# Reading a nanobody interface, mutation by mutation

The target is a response regulator receiver domain protein from Prevotellaceae: MKRNGGKLLFYTNTVDFRLVQIRDICVFLYDHEARVWTVIAAGCDRPLRLKRNVTKETLLKIDDSFVQVSQKHIININYLLEVRDNVCRFYPPFDKIDNVTVGRFFRRKLISRYNSL

The starting binder is a nanobody: QVQLQESGGGLEQAGDSLRLSCAASGLTYDILWDGWFRQAPGKEREFVAYINADGDSTYYTNSVKGRFTISRDNAKNTVYLQMNSLKPEDTAVYYCARLDVPRRGGLYQPTLYWGQGTQVTVSS

Predicted complex (target, then binder):
């Protein structure tokens, strides 16, 4: 069942947590050094680290707007303004994100979400 | 098409309060967010505040945190910006914006709508 208005619980330390609306999430970024996914969302002043056991498969199942664009990036396509030089540009408040790239093998699936002219 | 109309701008003194309204009209399919932006003379338009469609998530640029509050009344299709403790640096044209994300035949077509702006001037 799809929950576009649902919330996710993100731990901010061992006991504290933050609830984040799924629709407020812009991008998940995989940090290869820490070997965890992180998330950028509206209302969060820093990226939030996810637990080590969270997989890309788990993230992709959260909502149908989440699309993998590279081995290390999953975006919410609702915020995608353009792809320029293989870099995603997002609508505000995420317009300063400039480090999300579209990999060669992911480009076709991303484009298929739009009517091409 | 969505049309956005700001109102409530004016001339204020530092320390005063002002409330801006953004009335939306036209066909809206699936609102992702509403927001406020501002543009001072000679500067780029800058983000001020964000509110999601349900009104339970908000976000502010650092210079206005604690002074400005964004809110919405979905029955009136209106978004507000309550501006308290105004400073001369808040002087700008304020624009509301809406990101509408209709899905036509399984395809996403996000559209960013802008209002025409309302002037806020804060004198010392």
């Amino acid at each position: 069942m799809k929950r576009n208005g649902g919330k996710l619980l993100f731990y901010t330390n061992t006991v504290d947590f933050r609830l984040v609306q799924i629709r407020d999430i812009c991008v998940f970024l995989y940090d290869h050094e820490a070997r965890v996914w992180t998330v950028i969302a509206a209302g969060c002043d820093r990226p939030l680290r996810l637990k080590r056991n969270v997989t890309k498969e788990t993230l992709l199942k959260i909502d149908d707007s989440f699309v993998q664009v590279s081995q290390k990036h999953i975006i919410n396509i609702n915020y995608l303004l353009e792809v320029r030089d293989n870099v995603c540009r997002f609508y505000p408040p995420f317009d300063k994100i400039d480090n999300v790239t579209v990999g060669r093998f992911f480009r076709r699936k991303l484009i298929s979400r739009y009517n091409s002219l | 098409q969505v049309q956005l109309q700001e109102s409530g701008g004016g001339l204020e003194q530092a320390g005063d309060s002002l409330r801006l309204s953004c009335a939306a009209s036209g066909l809206t399919y699936d609102i992702l967010w509403d927001g406020w932006f501002r543009q001072a003379p000679g500067k780029e338009r800058e983000f001020v505040a964000y509110i999601n469609a349900d009104g339970d998530s908000t976000y502010y640029t650092n210079s206005v945190k604690g002074r400005f509050t964004i809110s919405r009344d979905n029955a009136k299709n209106t978004v507000y910006l309550q501006m308290n403790s105004l400073k001369p640096e808040d002087t700008a044209v304020y624009y509301c914006a809406r990101l509408d994300v209709p899905r036509r035949g399984g395809l996403y077509q996000p559209t960013l709508y802008w209002g025409q702006g309302t002037q806020v001037t804060v004198s010392s």

Numbering is sequential along each chain, not by an antibody scheme. All structures and outcomes here are predictions, and real binding may differ.

The site includes the target's charged R23, D24 and D64, a ring-rich patch of Y79, Y91, P92 and P93, and the R113–N115 stretch. All three binder CDRs and part of the framework reach it. Each mutant is built from and compared with the reference, the best design so far.

## 1. Positions 59 and 107

What happens with Y to W at position 59 and L to M at position 107?

Prediction: Affinity is much higher in silico, and this mutant becomes the reference. In CDR2, W59 keeps tyrosine's contacts with target G43 and P93 and adds A42 and F94. In CDR3, M107 stays against target Y114 and N115 but leaves R113. The broader ring plausibly buries more surface, though neither mutation is tested alone.

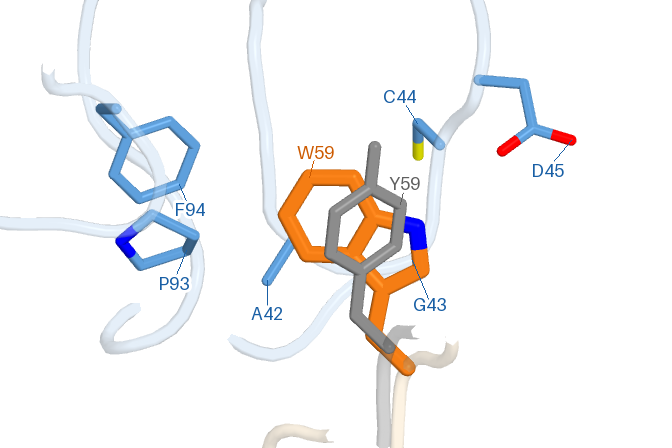
Y to W at position 59 near target A42, G43, P93 and F94, with the old side chain gray, the new orange and the target blue. In every panel, a dashed line is a polar contact in that particular model; the description keeps to bonds found in a majority of the models.

## 2. Positions 50 and 107

How do Y to I at position 50 and M to Q at position 107 fare?

Prediction: The mutant underperforms badly in silico. In CDR2, Y50 hydrogen-bonds to target D24 and Y79 and touches A42 and P93; isoleucine keeps only P93. Q107 hydrogen-bonds to target N115 but leaves Y114. Either mutation could be responsible.

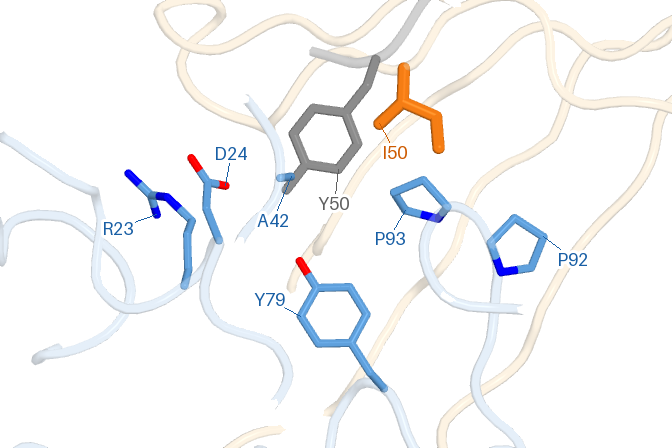
Y to I at position 50, with target D24, Y79 and P93.

## 3. Position 30

What does D to W at position 30 do?

Prediction: Computed affinity is about the same, so the reference stays. This CDR1 residue trades a salt bridge with target R23 for contact with R3. The bridge may be dispensable, or the new contact may compensate.

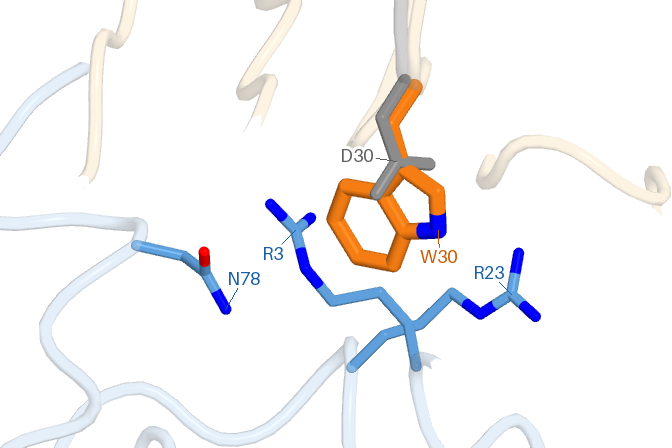
D to W at position 30, with target R3 and R23.

## 4. Position 50

What about Y to I at position 50 alone?

Prediction: Modelled affinity is far lower. I50 again touches only target P93, and binder S57 loses its hydrogen bond to target D24. This mutation suffices for a large loss, probably because isoleucine lacks tyrosine's reach and hydroxyl.

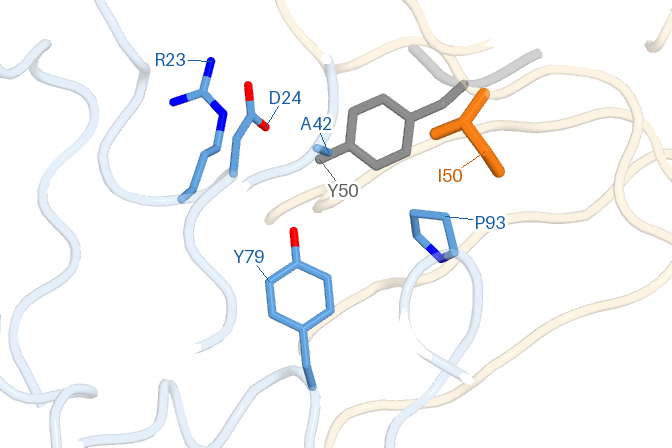
Y to I at position 50, with target D24, A42, Y79 and P93.

## 5. Position 32

How does L to K at position 32 compare?

Prediction: It falls far behind in silico. CDR1's L32 nestles against target R23, N78 and Y79, whereas lysine retains only N78. The R23 salt bridge also passes from binder D30 to D54. A positive charge likely suits this spot beside arginine poorly.

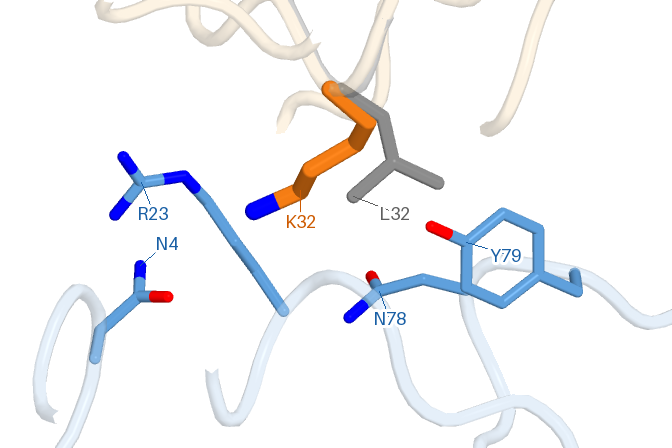
L to K at position 32, with target R23, N78 and Y79.

## 6. Positions 30 and 108

What follows from D to A at position 30 and Y to E at position 108?

Prediction: Expected affinity is lower. A30 gives up the bridge to target R23. In CDR3, Y108 hydrogen-bonds to target D64 and lies against S65, I77 and N78, while glutamate finds no lasting partner. Since position 30 tolerates tryptophan, suspicion falls on E108, which acidic D64 may repel.

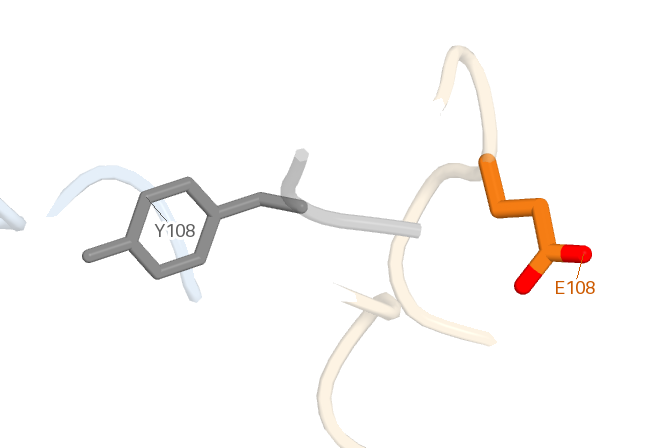
Y to E at position 108, with the old binder overlaid on the new pose and no target residue near enough to draw.

## 7. Positions 50 and 110

Where do Y to R at position 50 and P to E at position 110 lead?

Prediction: The mutant greatly underperforms in silico. The reference uses Y50's hydrogen bonds and CDR3's P110, which rests on target Y91 and bonds to it through the backbone. The mutant has no reliable placement, so contacts cannot explain the loss.

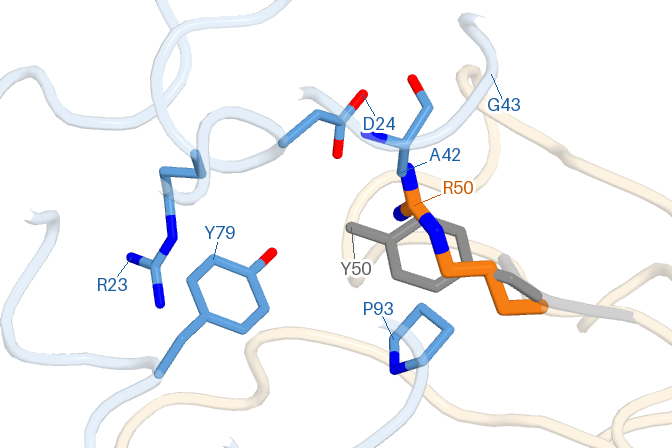
Y to R at position 50, overlaid on the reference pose near target D24, Y79 and P93.

## 8. Positions 99 and 103

What comes of L to S at position 99 and R to S at position 103?

Prediction: Computed affinity is much lower. In the reference's CDR3, L99 touches target Y91 and R103 forms a salt bridge with target D64. Serine offers neither greasy bulk nor charge, but the mutant's binding position is too uncertain to show which matters.

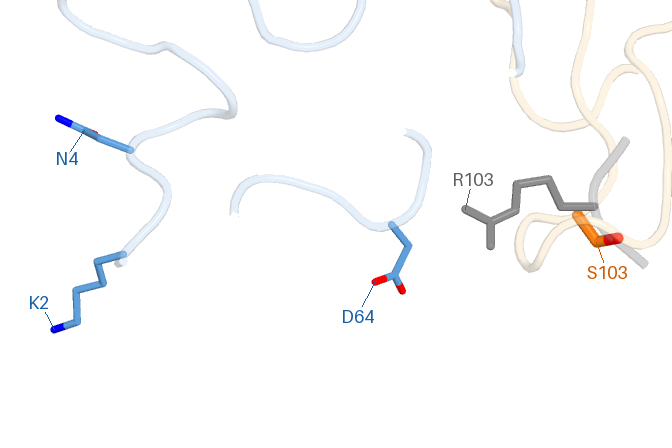
R to S at position 103, with target K2, N4 and D64.

## 9. Positions 57 and 99

How do S to Y at position 57 and L to Y at position 99 perform?

Prediction: They underperform by a wide margin in silico. In CDR2, Y57 trades serine's hydrogen bond to target D24 for contact with A42 and G43. Y99 keeps target Y91 and bonds to N78's backbone. The binder shifts, and its W33 loses target P92, suggesting the added bulk fits poorly.

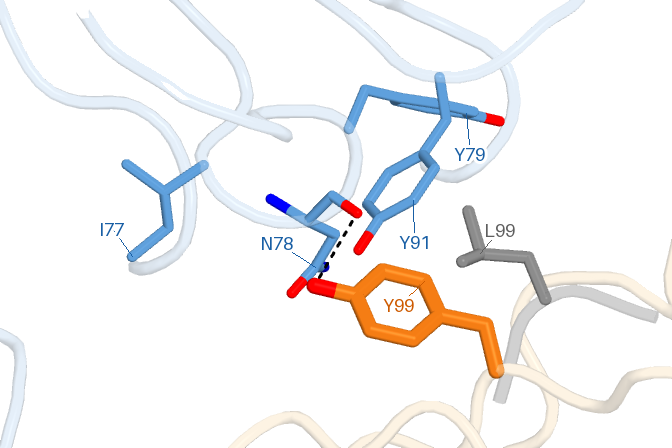
L to Y at position 99, with target N78, Y79 and Y91.

## 10. Position 103

What is the effect of R to V at position 103?

Prediction: Modelled affinity barely changes, and the reference stays. Valine loses the bridge to target D64 and makes no lasting contact. That bridge appears optional, which points toward S99 as the problem in mutant 8.

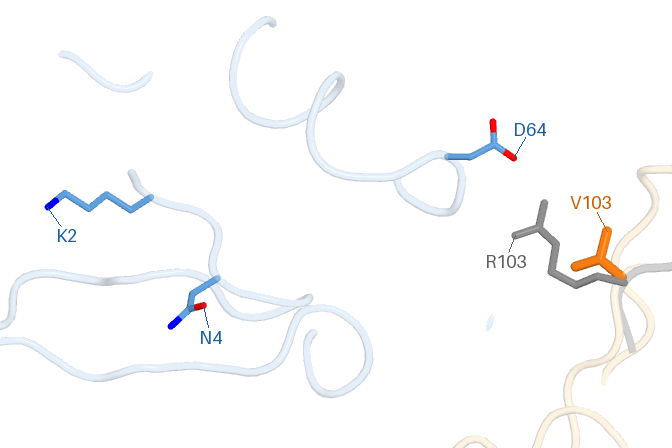
R to V at position 103, with target K2, N4 and D64.

## 11. Positions 32 and 33

What happens with L to I at position 32 and W to H at position 33?

Prediction: Affinity is far lower in silico. I32 keeps target Y79 but loses R23 and N78. Beside it in CDR1, H33 preserves tryptophan's hydrogen bond to the target P92 backbone and touches Y79, but no longer covers P92 and P93. Lost nonpolar contact at either position could explain this.

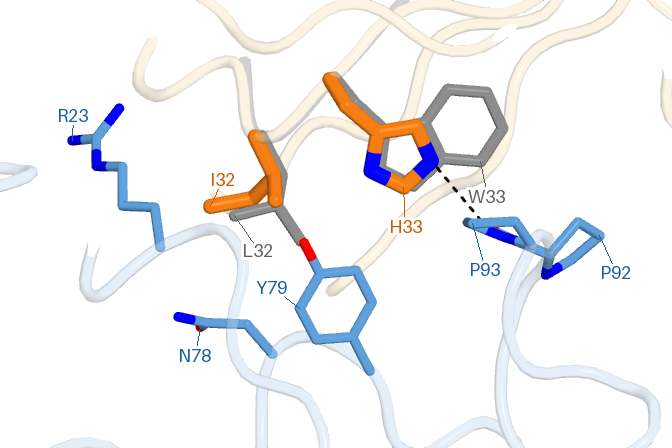
L to I at position 32 and W to H at position 33, with target R23, N78, Y79, P92 and P93.

## 12. Position 33

How does W to Y at position 33 fare?

Prediction: It outperforms the reference in silico and replaces it. Y33 keeps the target P92 backbone bond and P93 contact, while its ring exchanges P92 for Y79. Binder L99 also reaches target Y79. Tyrosine seems to span Y79 and P93 as neither tryptophan nor histidine does here.

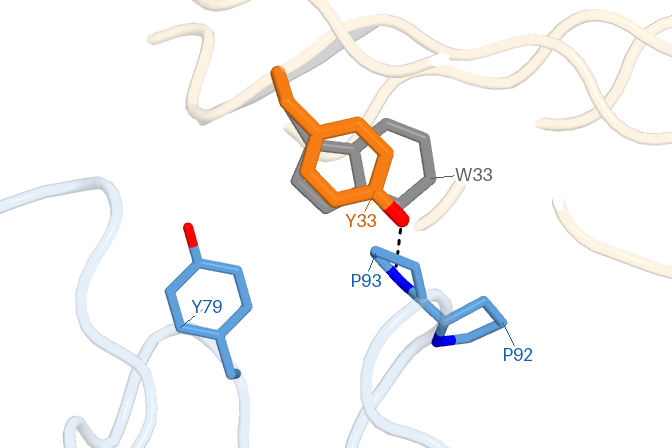
W to Y at position 33, with target Y79, P92 and P93.

## 13. Positions 33 and 108

What do Y to H at position 33 and Y to S at position 108 bring?

Prediction: Expected affinity is much lower. H33 keeps target Y79 and the P92 bond but loses P93. S108 gives up all of tyrosine's contacts, including target D64 and I77. Both smaller side chains probably bury too little, though their effects are not separated.

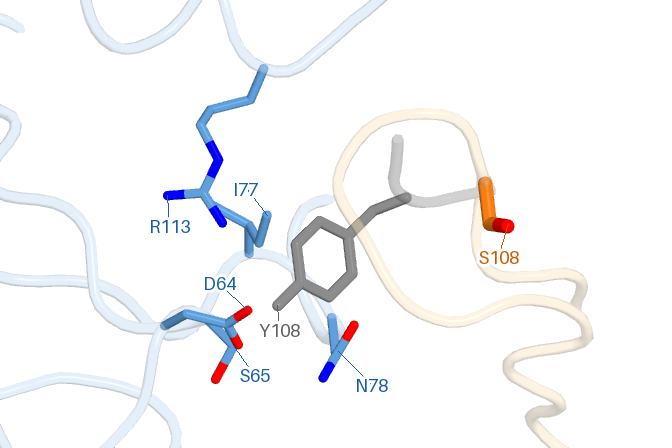
Y to S at position 108, with target D64, I77 and N78.

## 14. Positions 107 and 108

What about M to Q at position 107 with Y to V at position 108?

Prediction: Computed affinity is higher, making this the new reference. Q107 retains methionine's current contacts, target R113 and Y114, and hydrogen-bonds to the S112 backbone. V108 lets go of target D64, S65 and N78, keeps I77 and gains Y114. The backbones of V108 and binder G106 now bond to target R113. The loop apparently seats more closely, and the pair shares the credit.

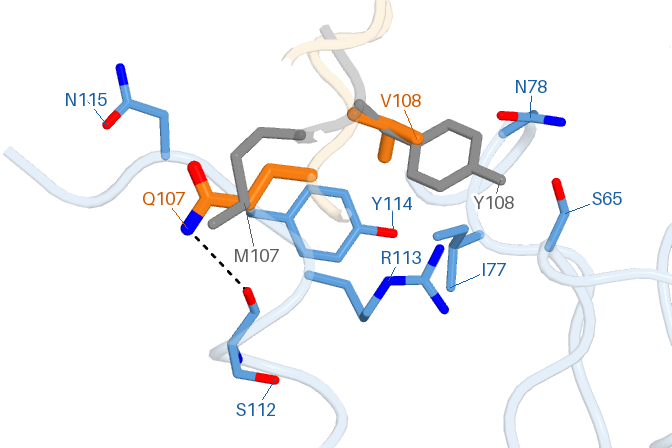
M to Q at position 107 and Y to V at position 108, with target I77, S112, R113 and Y114.

## 15. Position 99

What does L to M at position 99 do?

Prediction: The mutant underperforms heavily in silico. Leucine touches target Y79 and Y91, methionine only Y91, and binder P110 loses its backbone bond to Y91. Leucine's branched shape seems to matter beyond hydrophobicity.

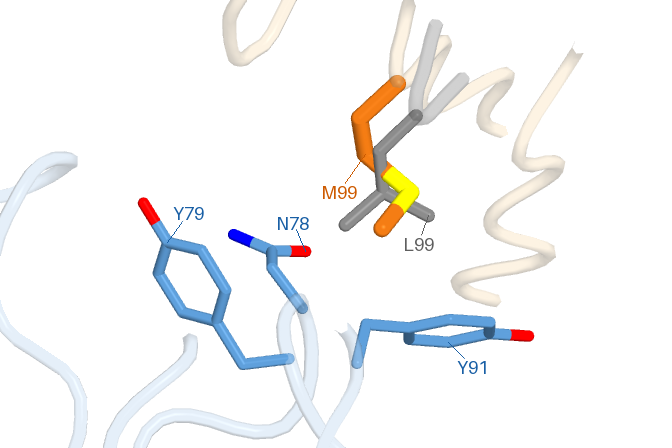
L to M at position 99, with target N78, Y79 and Y91.

## 16. Positions 103 and 107

How do R to P at position 103 and Q to F at position 107 compare?

Prediction: Modelled affinity is far lower. The mutations remove R103's links to target D64 and S65 and Q107's bond to target S112. Proline might distort the loop, but without a trustworthy docking arrangement the cause stays open.

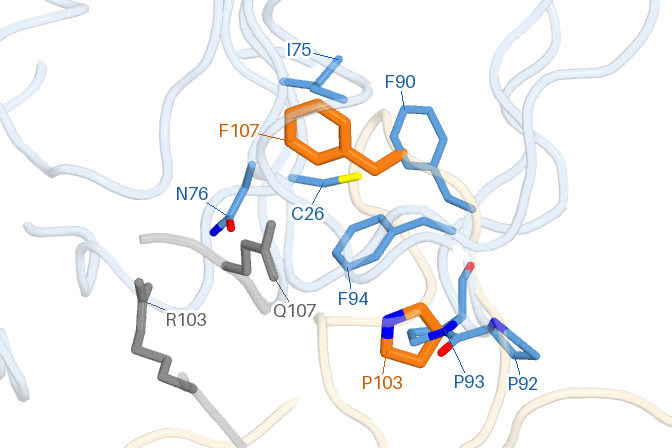
R to P at position 103 and Q to F at position 107, overlaid on the reference pose with target F90, P92, P93 and F94.

## 17. Positions 50 and 108

What results from Y to M at position 50 and V to L at position 108?

Prediction: It greatly underperforms in silico. M50 keeps target A42 and P93 but loses the hydrogen bonds to D24 and Y79. L108 keeps target I77 but loses Y114 and the R113 backbone bond. The change at 50 echoes mutant 4, though either mutation may contribute.

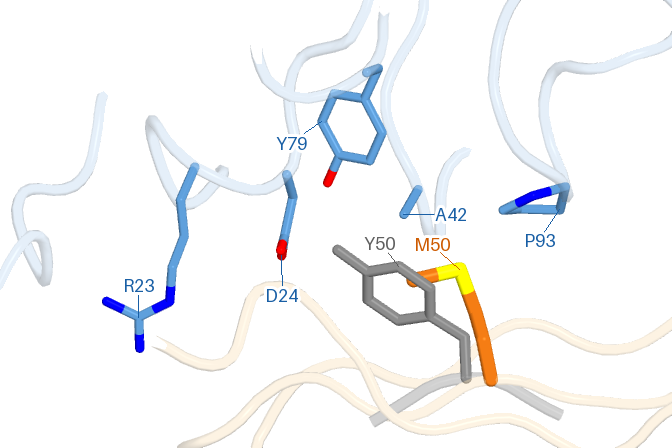
Y to M at position 50, with target D24, A42, Y79 and P93.

## What this target wants

The best design is mutant 14, carrying Y33, W59, Q107 and V108. Its interface is modelled confidently, and it far outperforms the start in silico.

Its sequence is: QVQLQESGGGLEQAGDSLRLSCAASGLTYDILYDGWFRQAPGKEREFVAYINADGDSTWYTNSVKGRFTISRDNAKNTVYLQMNSLKPEDTAVYYCARLDVPRRGGQVQPTLYWGQGTQVTVSS

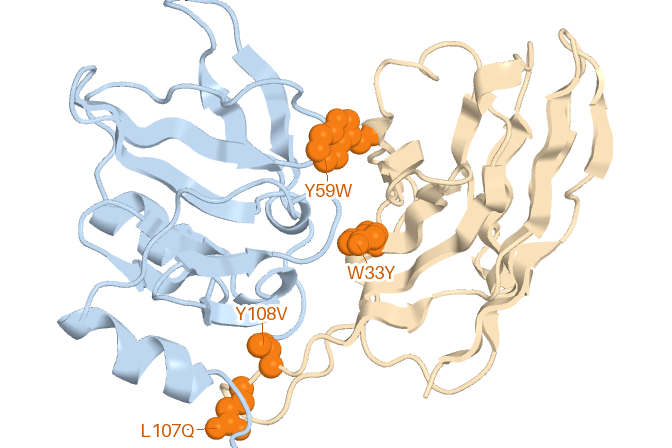
The final complex, with the target pale blue, the binder pale orange and side chains differing from the start as orange spheres.

The predictions favor covering the target's tyrosine and proline patch with well-fitted side chains. On the binder, that means Y50 bonding to target D24 and Y79, Y33 spanning Y79 and P93, L32 against R23, N78 and Y79, and L99 against Y79 and Y91. They also favor a broad ring at 59, and polar Q107 with compact V108 along target S112–Y114, although that evidence comes from paired mutations.

The salt bridges from binder positions 30 and 103 each look replaceable. The predictions argue against removing Y50, putting lysine at 32 or reshaping L99 and, less directly, against histidine at 33 or serine or glutamate at 108.